Substitutions in a minibinder against a bacterial glycosyl transferase family 28 protein

The target was a bacterial protein containing a glycosyl transferase family 28 C-terminal domain, and the sequence used may represent a single domain.

Target sequence: MIFVVVGTQKFQLNRLLKKIDDLIENGVIEEEVFAQIGHTDYVPMHYRYKRFLEKEKFEQIMEQCDILITHSGVGSIISGLSHHKPVIVVSRLPQYGEHVDDHQIGIAETFSKLNYVLVCREQDDLGKILKECRTHSFAQYVSQRKKMVNIVRDYLEGIKR

The site was largely helical and mixed hydrophobic with charged side chains. The starting binder had 80 residues: GYTTKEVIKLIKEMIEKYSDKSEKAYYIFADLLEVFENDLPKKERLMLIDLMKKKATKYHGNNPELQELFKILEETAKNE

Structure prediction before any mutation:
């Protein structure tokens, strides 16, 4: 089962949810997919979803899934890593009206460099990244409290008044 | 690393220090809460959200986008 997570904030990521439907339709994804879609306007056609999950149910689905695909904030990423799941982080793209947070990009890139996640960027094909994810050898996640605090502090220092 | 109490203290200090810089800072504070979601008790997360709301009103007025952010953060914390 693939778990797809869109965050609970009002930011749209129709592109990801549409792409998942396309991948199912084209036979690239053959396993079951379940999604938390949040406030995203696009409604999945070929997979099960809910808008919001209670914490207990979210953790149950995370424990059962084989792969996490998310764009949401670092909370979803860390949940997947803490459950020892393969994690694909899909980059938000401003040309599609998707909200882009520079510090979340920095965190995702740091985790990619540590080999904790795969990142699907603008030029990347999600179907190909998903295929690579199935055989990728991820590093074992270790909590990054100090590194995370320092990344966020640096972004806060850089904000212009 | 940091203990839970040290993380709470650091988040408080960041909110106090940077809350007047820009409305963008509040989205970064929200991400700090997400990073440490599993480490912070519900009571402490709600207290930090209340601090963010107080600072937002003080420095940035009644910004509708920030008010929506705070509602979402509170709903997420309450559903745990």
């Amino acid at each position: 089962m693939i778990f797809v997570v869109v965050g609970t904030q009002k930011f749209q990521l129709n592109r990801l949810l549409k792409k998942i439907d396309d991948l199912i339709e084209n036979g690239v994804i053959e396993e079951e997919v379940f999604a938390q879609i949040g406030h995203t306007d696009y409604v999945p056609m070929h997979y099960r979803y809910k808008r919001f999950l209670e914490k207990e149910k979210f953790e149950q689905i995370m424990e059962q899934c084989d792969i996490l695909i998310t764009h949401s904030g670092v909370g979803s990423i860390i949940s997947g890593l803490s459950h020892h799941k393969p994690v694909i982080v899909v980059s938000r793209l401003p040309q599609y009206g998707e909200h882009v947070d520079d510090h979340q990009i920095g965190i995702a890139e740091t985790f990619s460099k540590l080999n904790y996640v795969l990142v699907c960027r603008e030029q990347d094909d999600l179907g190909k990244i998903l295929k690579e994810c199935r055989t990728h050898s991820f590093a074992q996640y270790v909590s990054q409290r100090k590194k995370m605090v320092n990344i966020v502090r640096d972004y806060l220092e850089g904000i212009k008044r | 690393g940091y203990t839970t109490k040290e993380v709470i203290k650091l988040i408080k200090e960041m909110i106090e220090k940077y809350s007047d810089k820009s409305e963008k800072a509040y989205y970064i504070f929200a991400d700090l809460l997400e990073v440490f979601e599993n480490d912070l008790p519900k009571k402490e997360r709600l207290m930090l959200i209340d601090l963010m709301k107080k600072k937002a009103t003080k420095y940035h007025g009644n910004n509708p986008e920030l008010q929506e952010l705070f509602k979402i953060l509170e709903e997420t914390a309450k559903n745990e």

All structures and effects on binding were computational predictions, with nothing measured experimentally. Each round made two substitutions in the incumbent, the best binder so far.

Round 1 changed K to F at position 24 and L to Q at position 69, neither of which had consistently touched the target. The pair was predicted to be tolerated, without net gain, and was not kept. F24 met target D101, H103, Q104 and Y155, and Q69 met target Q9, but lost hydrogen bonds from binder Y2 and D31 may have offset these additions.

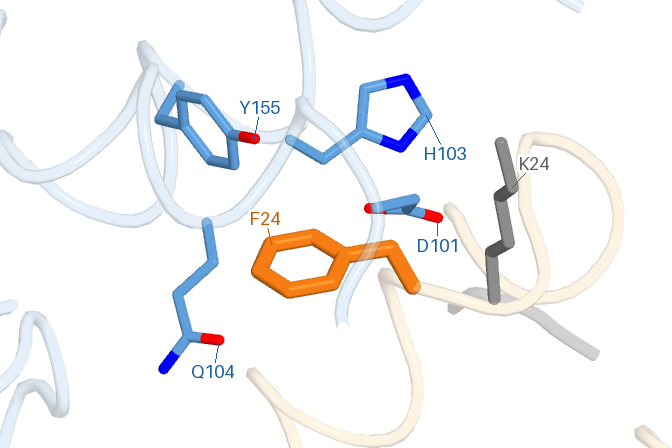
K to F at position 24, with the old side chain gray, the new one orange, and target D101, H103, Q104 and Y155 blue. Here and below, any dashes link polar atoms that lie close in one sampled model; some don't hold up in repeat predictions, and the text doesn't count them.

Round 2 combined T to N at position 4 with K to Q at position 21. T4 had grazed target R145, while the loop residue K21 had hydrogen-bonded to the backbone of target L156 and E157. The prediction was damaging, and the variant could not be placed reliably. Glutamine may have suited the carbonyls ending that target helix less well than a positive side chain.

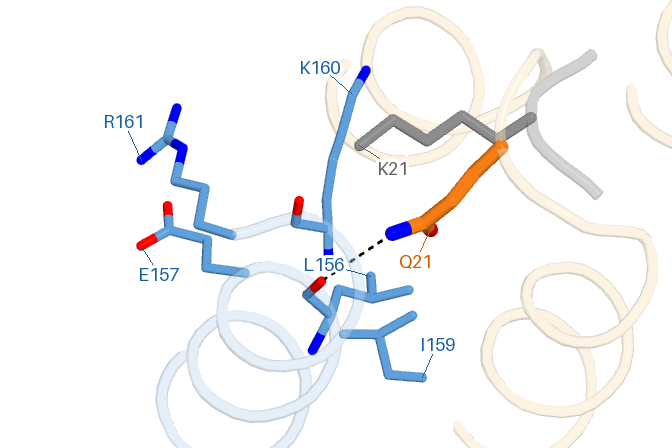
K to Q at position 21, with target L156, E157, I159 and R161.

In round 3, M to W at position 14 accompanied I to L at position 28. M14 had rested on target V149, R153 and L156, and I28 on target H103 and L156. This was predicted to be damaging. No dependable complex emerged, so crowding by tryptophan remained only a possible cause.

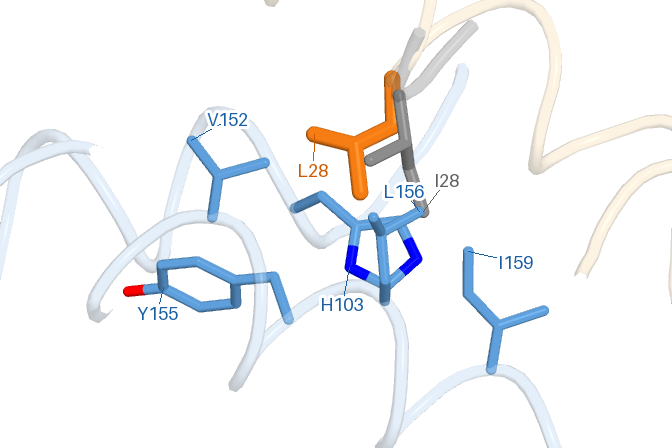
I to L at position 28, with target H103, V152, Y155 and L156.

Round 4 made Y to F at position 2 and I to T at position 28. Y2 had lain against target R145, K146 and V149, and I28 against target H103 and L156. The substitutions were computed to be damaging and left the binding mode uncertain. A polar threonine may have suited the hydrophobic surroundings poorly, although losing the tyrosine hydroxyl could also have mattered.

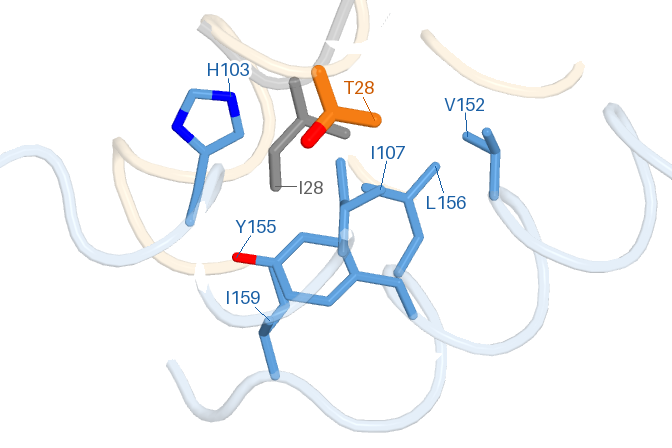
I to T at position 28, with target H103, I107, V152 and L156.

Round 5 introduced Y to A at position 18 and E to K at position 34. Y18 had covered target L156 and hydrogen-bonded to target E157, whereas E34 had only brushed the surface around target G75. The predicted effect was severely damaging, with no reliable placement. Removing the aromatic ring plausibly cost packing, but the charge reversal could have contributed.

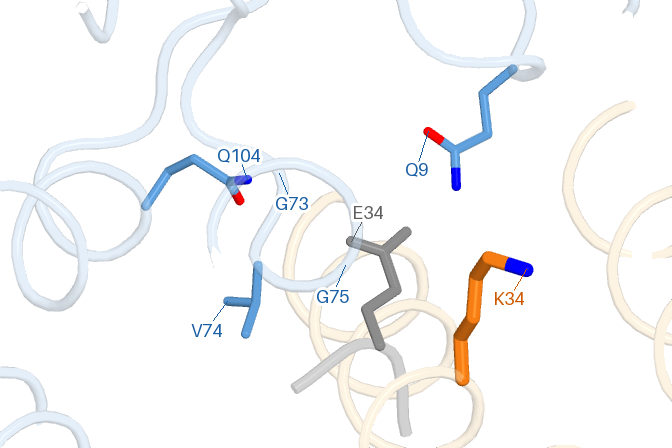
E to K at position 34, with target Q9, G73, V74, G75 and Q104.

Round 6 paired F to Q at position 36 with L to F at position 69. F36 had pressed against target R145 and V149, and L69 had no stable partner. The pair was predicted to be damaging. The complex was poorly defined, perhaps because glutamine could not replace the ring's nonpolar surface.

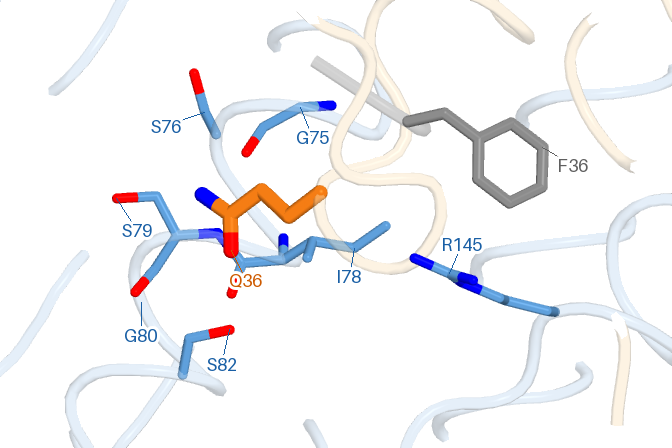
F to Q at position 36, overlaid on the earlier design's pose, with target G75, I78, S82 and R145.

Round 7, still on the starting design, changed K to R at position 21 and F to M at position 29. K21 had bonded to the backbone of target L156 and E157, and F29 had touched target L156. Predicted to be strongly advantageous, this variant became the incumbent. R21 hydrogen-bonded to the backbone of target L156 and I159, despite the like charge of target R161 nearby, and M29 stayed on target L156. Binder T4 also gained a hydrogen bond to target R145. Arginine may have capped the helix end better, though neither substitution was tested alone.

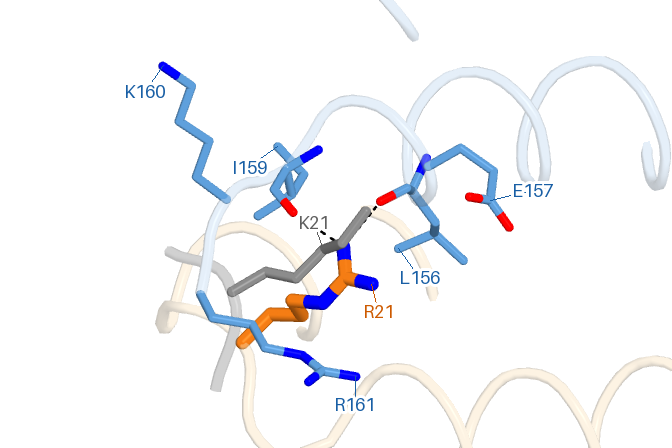
K to R at position 21, with target L156, E157, I159 and R161.

Round 8 made S to M at position 22 and T to D at position 76. S22 had lightly touched target I159 and K160, as T76 had target K55. The result was damaging in the prediction. M22 packed against target I159 and K160, but binder Y2, T4 and V7 lost interactions with target R145, which probably outweighed that gain.

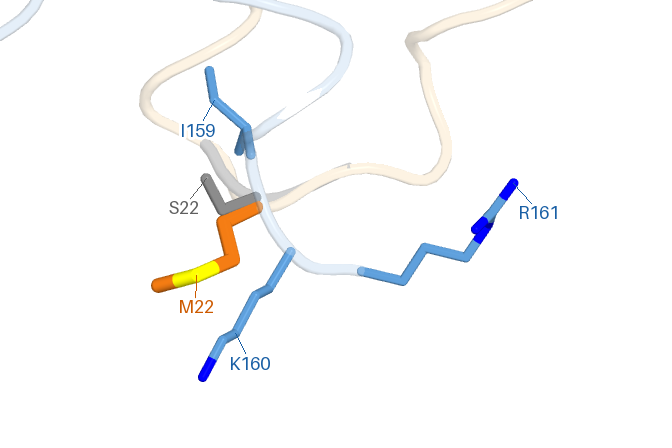
S to M at position 22, with the old binder overlaid on the new pose beside target I159, K160 and R161.

Round 9 changed E to Q at position 6 and E to W at position 65, both lacking persistent target contacts. Together they were predicted to be damaging. Neither new residue engaged the target, and the contacts did not explain the decline.

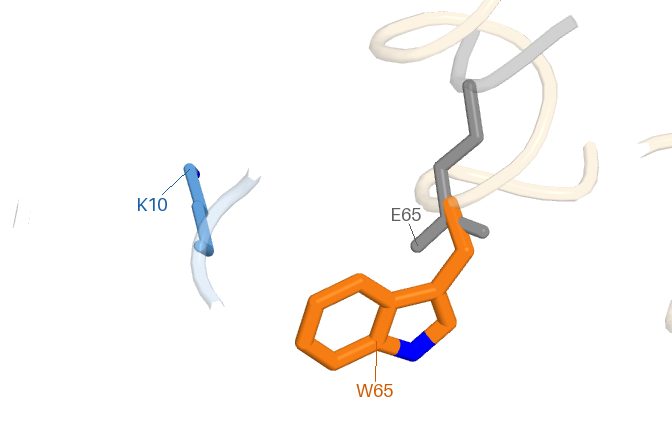
E to W at position 65, with target K10.

In round 10, M to F at position 14 came with N to F at position 38. M14 had contacted target V149, R153 and L156, and the loop residue N38 had hydrogen-bonded to target S82. The computed effect was damaging. F14 added target V152 and F38 lay against target K55, while binder Y2, T4 and V7 lost interactions with target R145. The rigid ring at position 14 may have displaced the first helix.

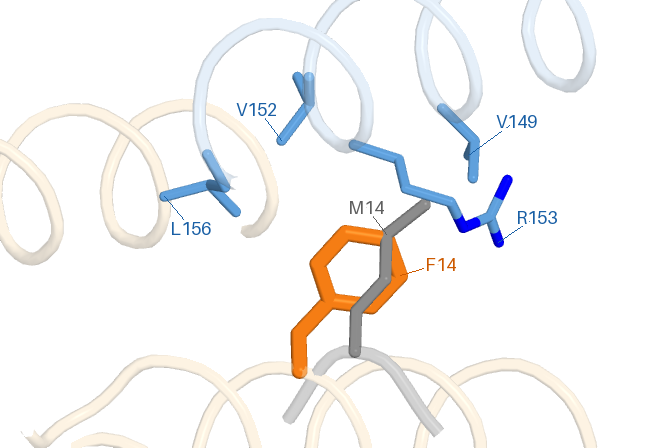
M to F at position 14, with target V149, V152, R153 and L156.

Round 11 introduced V to F at position 35 and K to N at position 78. V35 had sat on target V74 and M148, while binder K78 had no regular contact. The pair was predicted to be tolerated, leaving the incumbent in place. F35 additionally reached target I78 and Q144, suggesting room for a ring but no clear benefit from one.

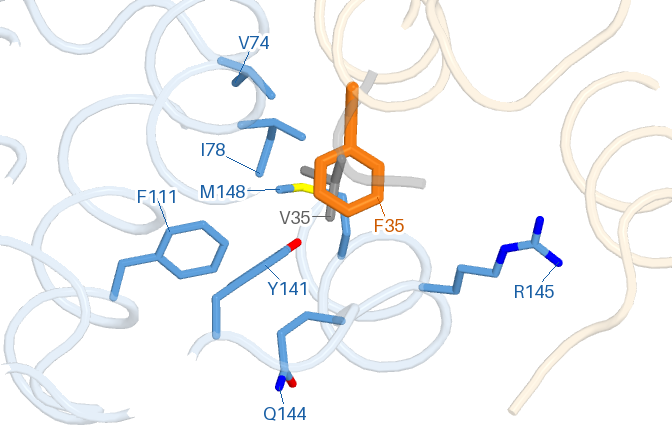
V to F at position 35, with target V74, I78, Q144 and M148.

Round 12 combined I to V at position 28 with N to F at position 38. I28 had touched target H103, L156 and I159, and N38 had bonded to target S82. This was predicted to be advantageous, and both substitutions were carried forward. V28 fitted against target H103, Y155 and L156, while F38 now covered target I78 and S82. The smaller valine may have let the second helix settle as the ring added nonpolar contact. Since F38 had also appeared in round 10, its value could not be judged apart from its partner.

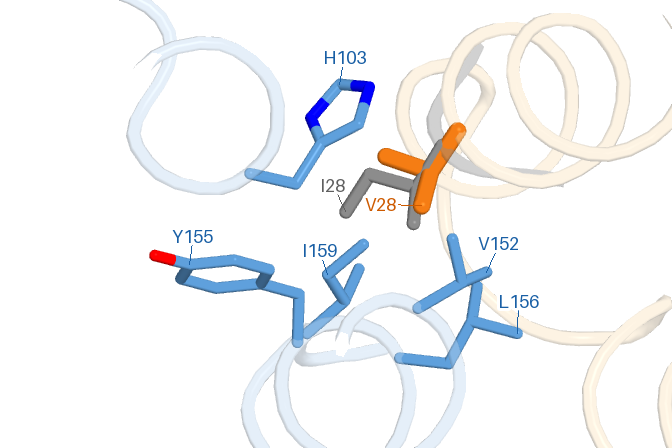
I to V at position 28, with target H103, Y155, L156 and I159.

Round 13 made K to S at position 9 and I to N at position 72, neither in steady contact with the target in the new incumbent. The substitutions were modelled as tolerated, with little change, and were not retained. Both new side chains stayed off the interface, which probably accounted for the neutral result.

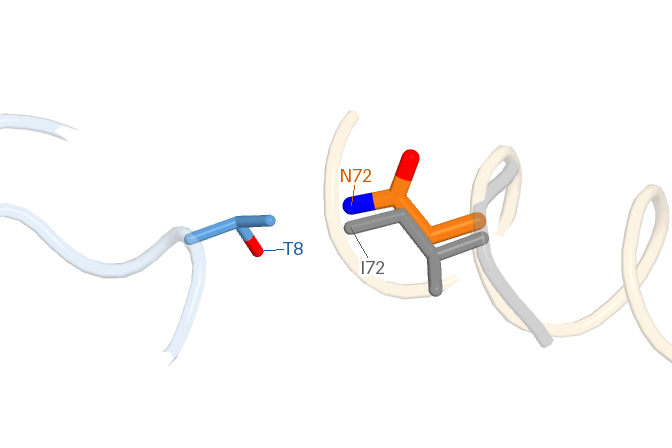
I to N at position 72, with target T8.

Round 14 brought together M to F at position 14 and E to W at position 65. M14 had rested on target V152 and R153, and E65 had no lasting partner. The prediction was severely damaging. F14 added target V149 and L156, and W65 remained unengaged, but binder Y2, T4 and V7 again lost interactions with target R145. The resemblance to round 10 implicated F14, although W65 had also belonged to a damaging pair.

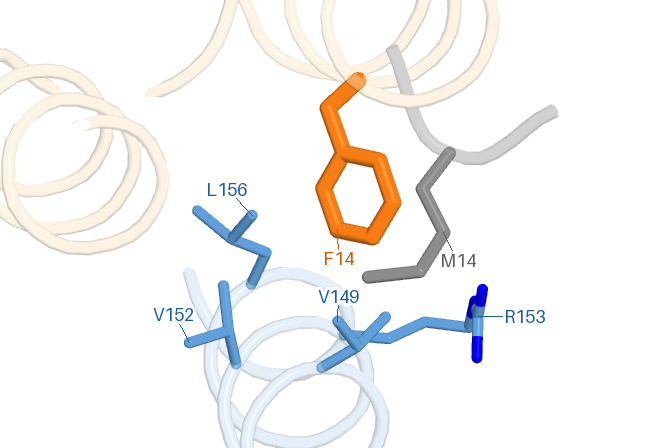
M to F at position 14, with target V149, V152, R153 and L156.

Round 15 changed E to Q at position 6 and V to L at position 35. E6 had made no consistent contact, and V35 had touched target V74 and M148. The pair was computed to be strongly damaging. L35 reached target I78, but binder L32 and F36 left target M148, and binder T4 lost its bond to target R145. Because phenylalanine had been tolerated here, size alone was an unlikely cause; leucine's shape or Q6, shared with round 9, may have been responsible.

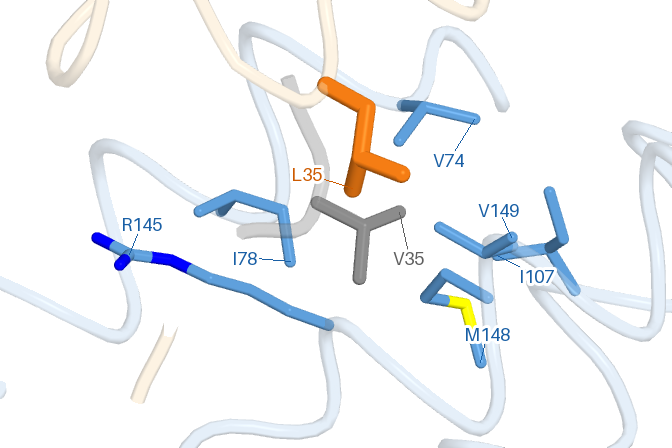
V to L at position 35, with target V74, I78, R145 and M148.

The best design was that of round 12, carrying R21, V28, M29 and F38. It had a confidently modelled interface and was predicted to bind far better than the start.

Final sequence: GYTTKEVIKLIKEMIEKYSDRSEKAYYVMADLLEVFEFDLPKKERLMLIDLMKKKATKYHGNNPELQELFKILEETAKNE

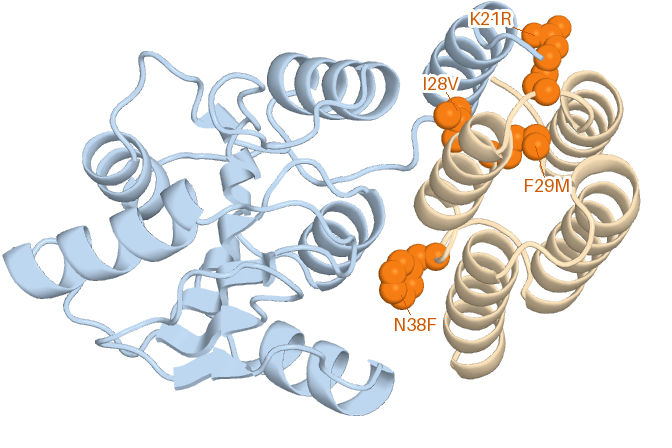
The final complex, with the target pale blue, the binder pale orange and side chains that differ from the start as orange spheres.

Overall, the predictions favored a binder that covered the target helix from R145 to E157 with hydrophobic side chains and held both ends with polar contacts. The binder's cover comprised flexible M14 and M29, compact V28 and V35, aliphatic L32, and aromatic Y18 and F36. At one end, binder Y2, T4, V7 and D39 surrounded target R145. At the other, binder R21 donated hydrogen bonds to the target backbone, while binder K17 and D20 formed salt bridges with target E157 and R161. Alongside, binder D31 bonded to target H103 and Q104, and binder F38 covered target I78 and S82.

The predictions disfavored variants with aromatic residues at binder position 14, glutamine at 6, 21 or 36, alanine at 18, leucine or threonine at 28, or leucine at 35, although each was seen only alongside a second substitution. Added local packing was consistently disfavored when it came with a broadly loosened hold on target R145.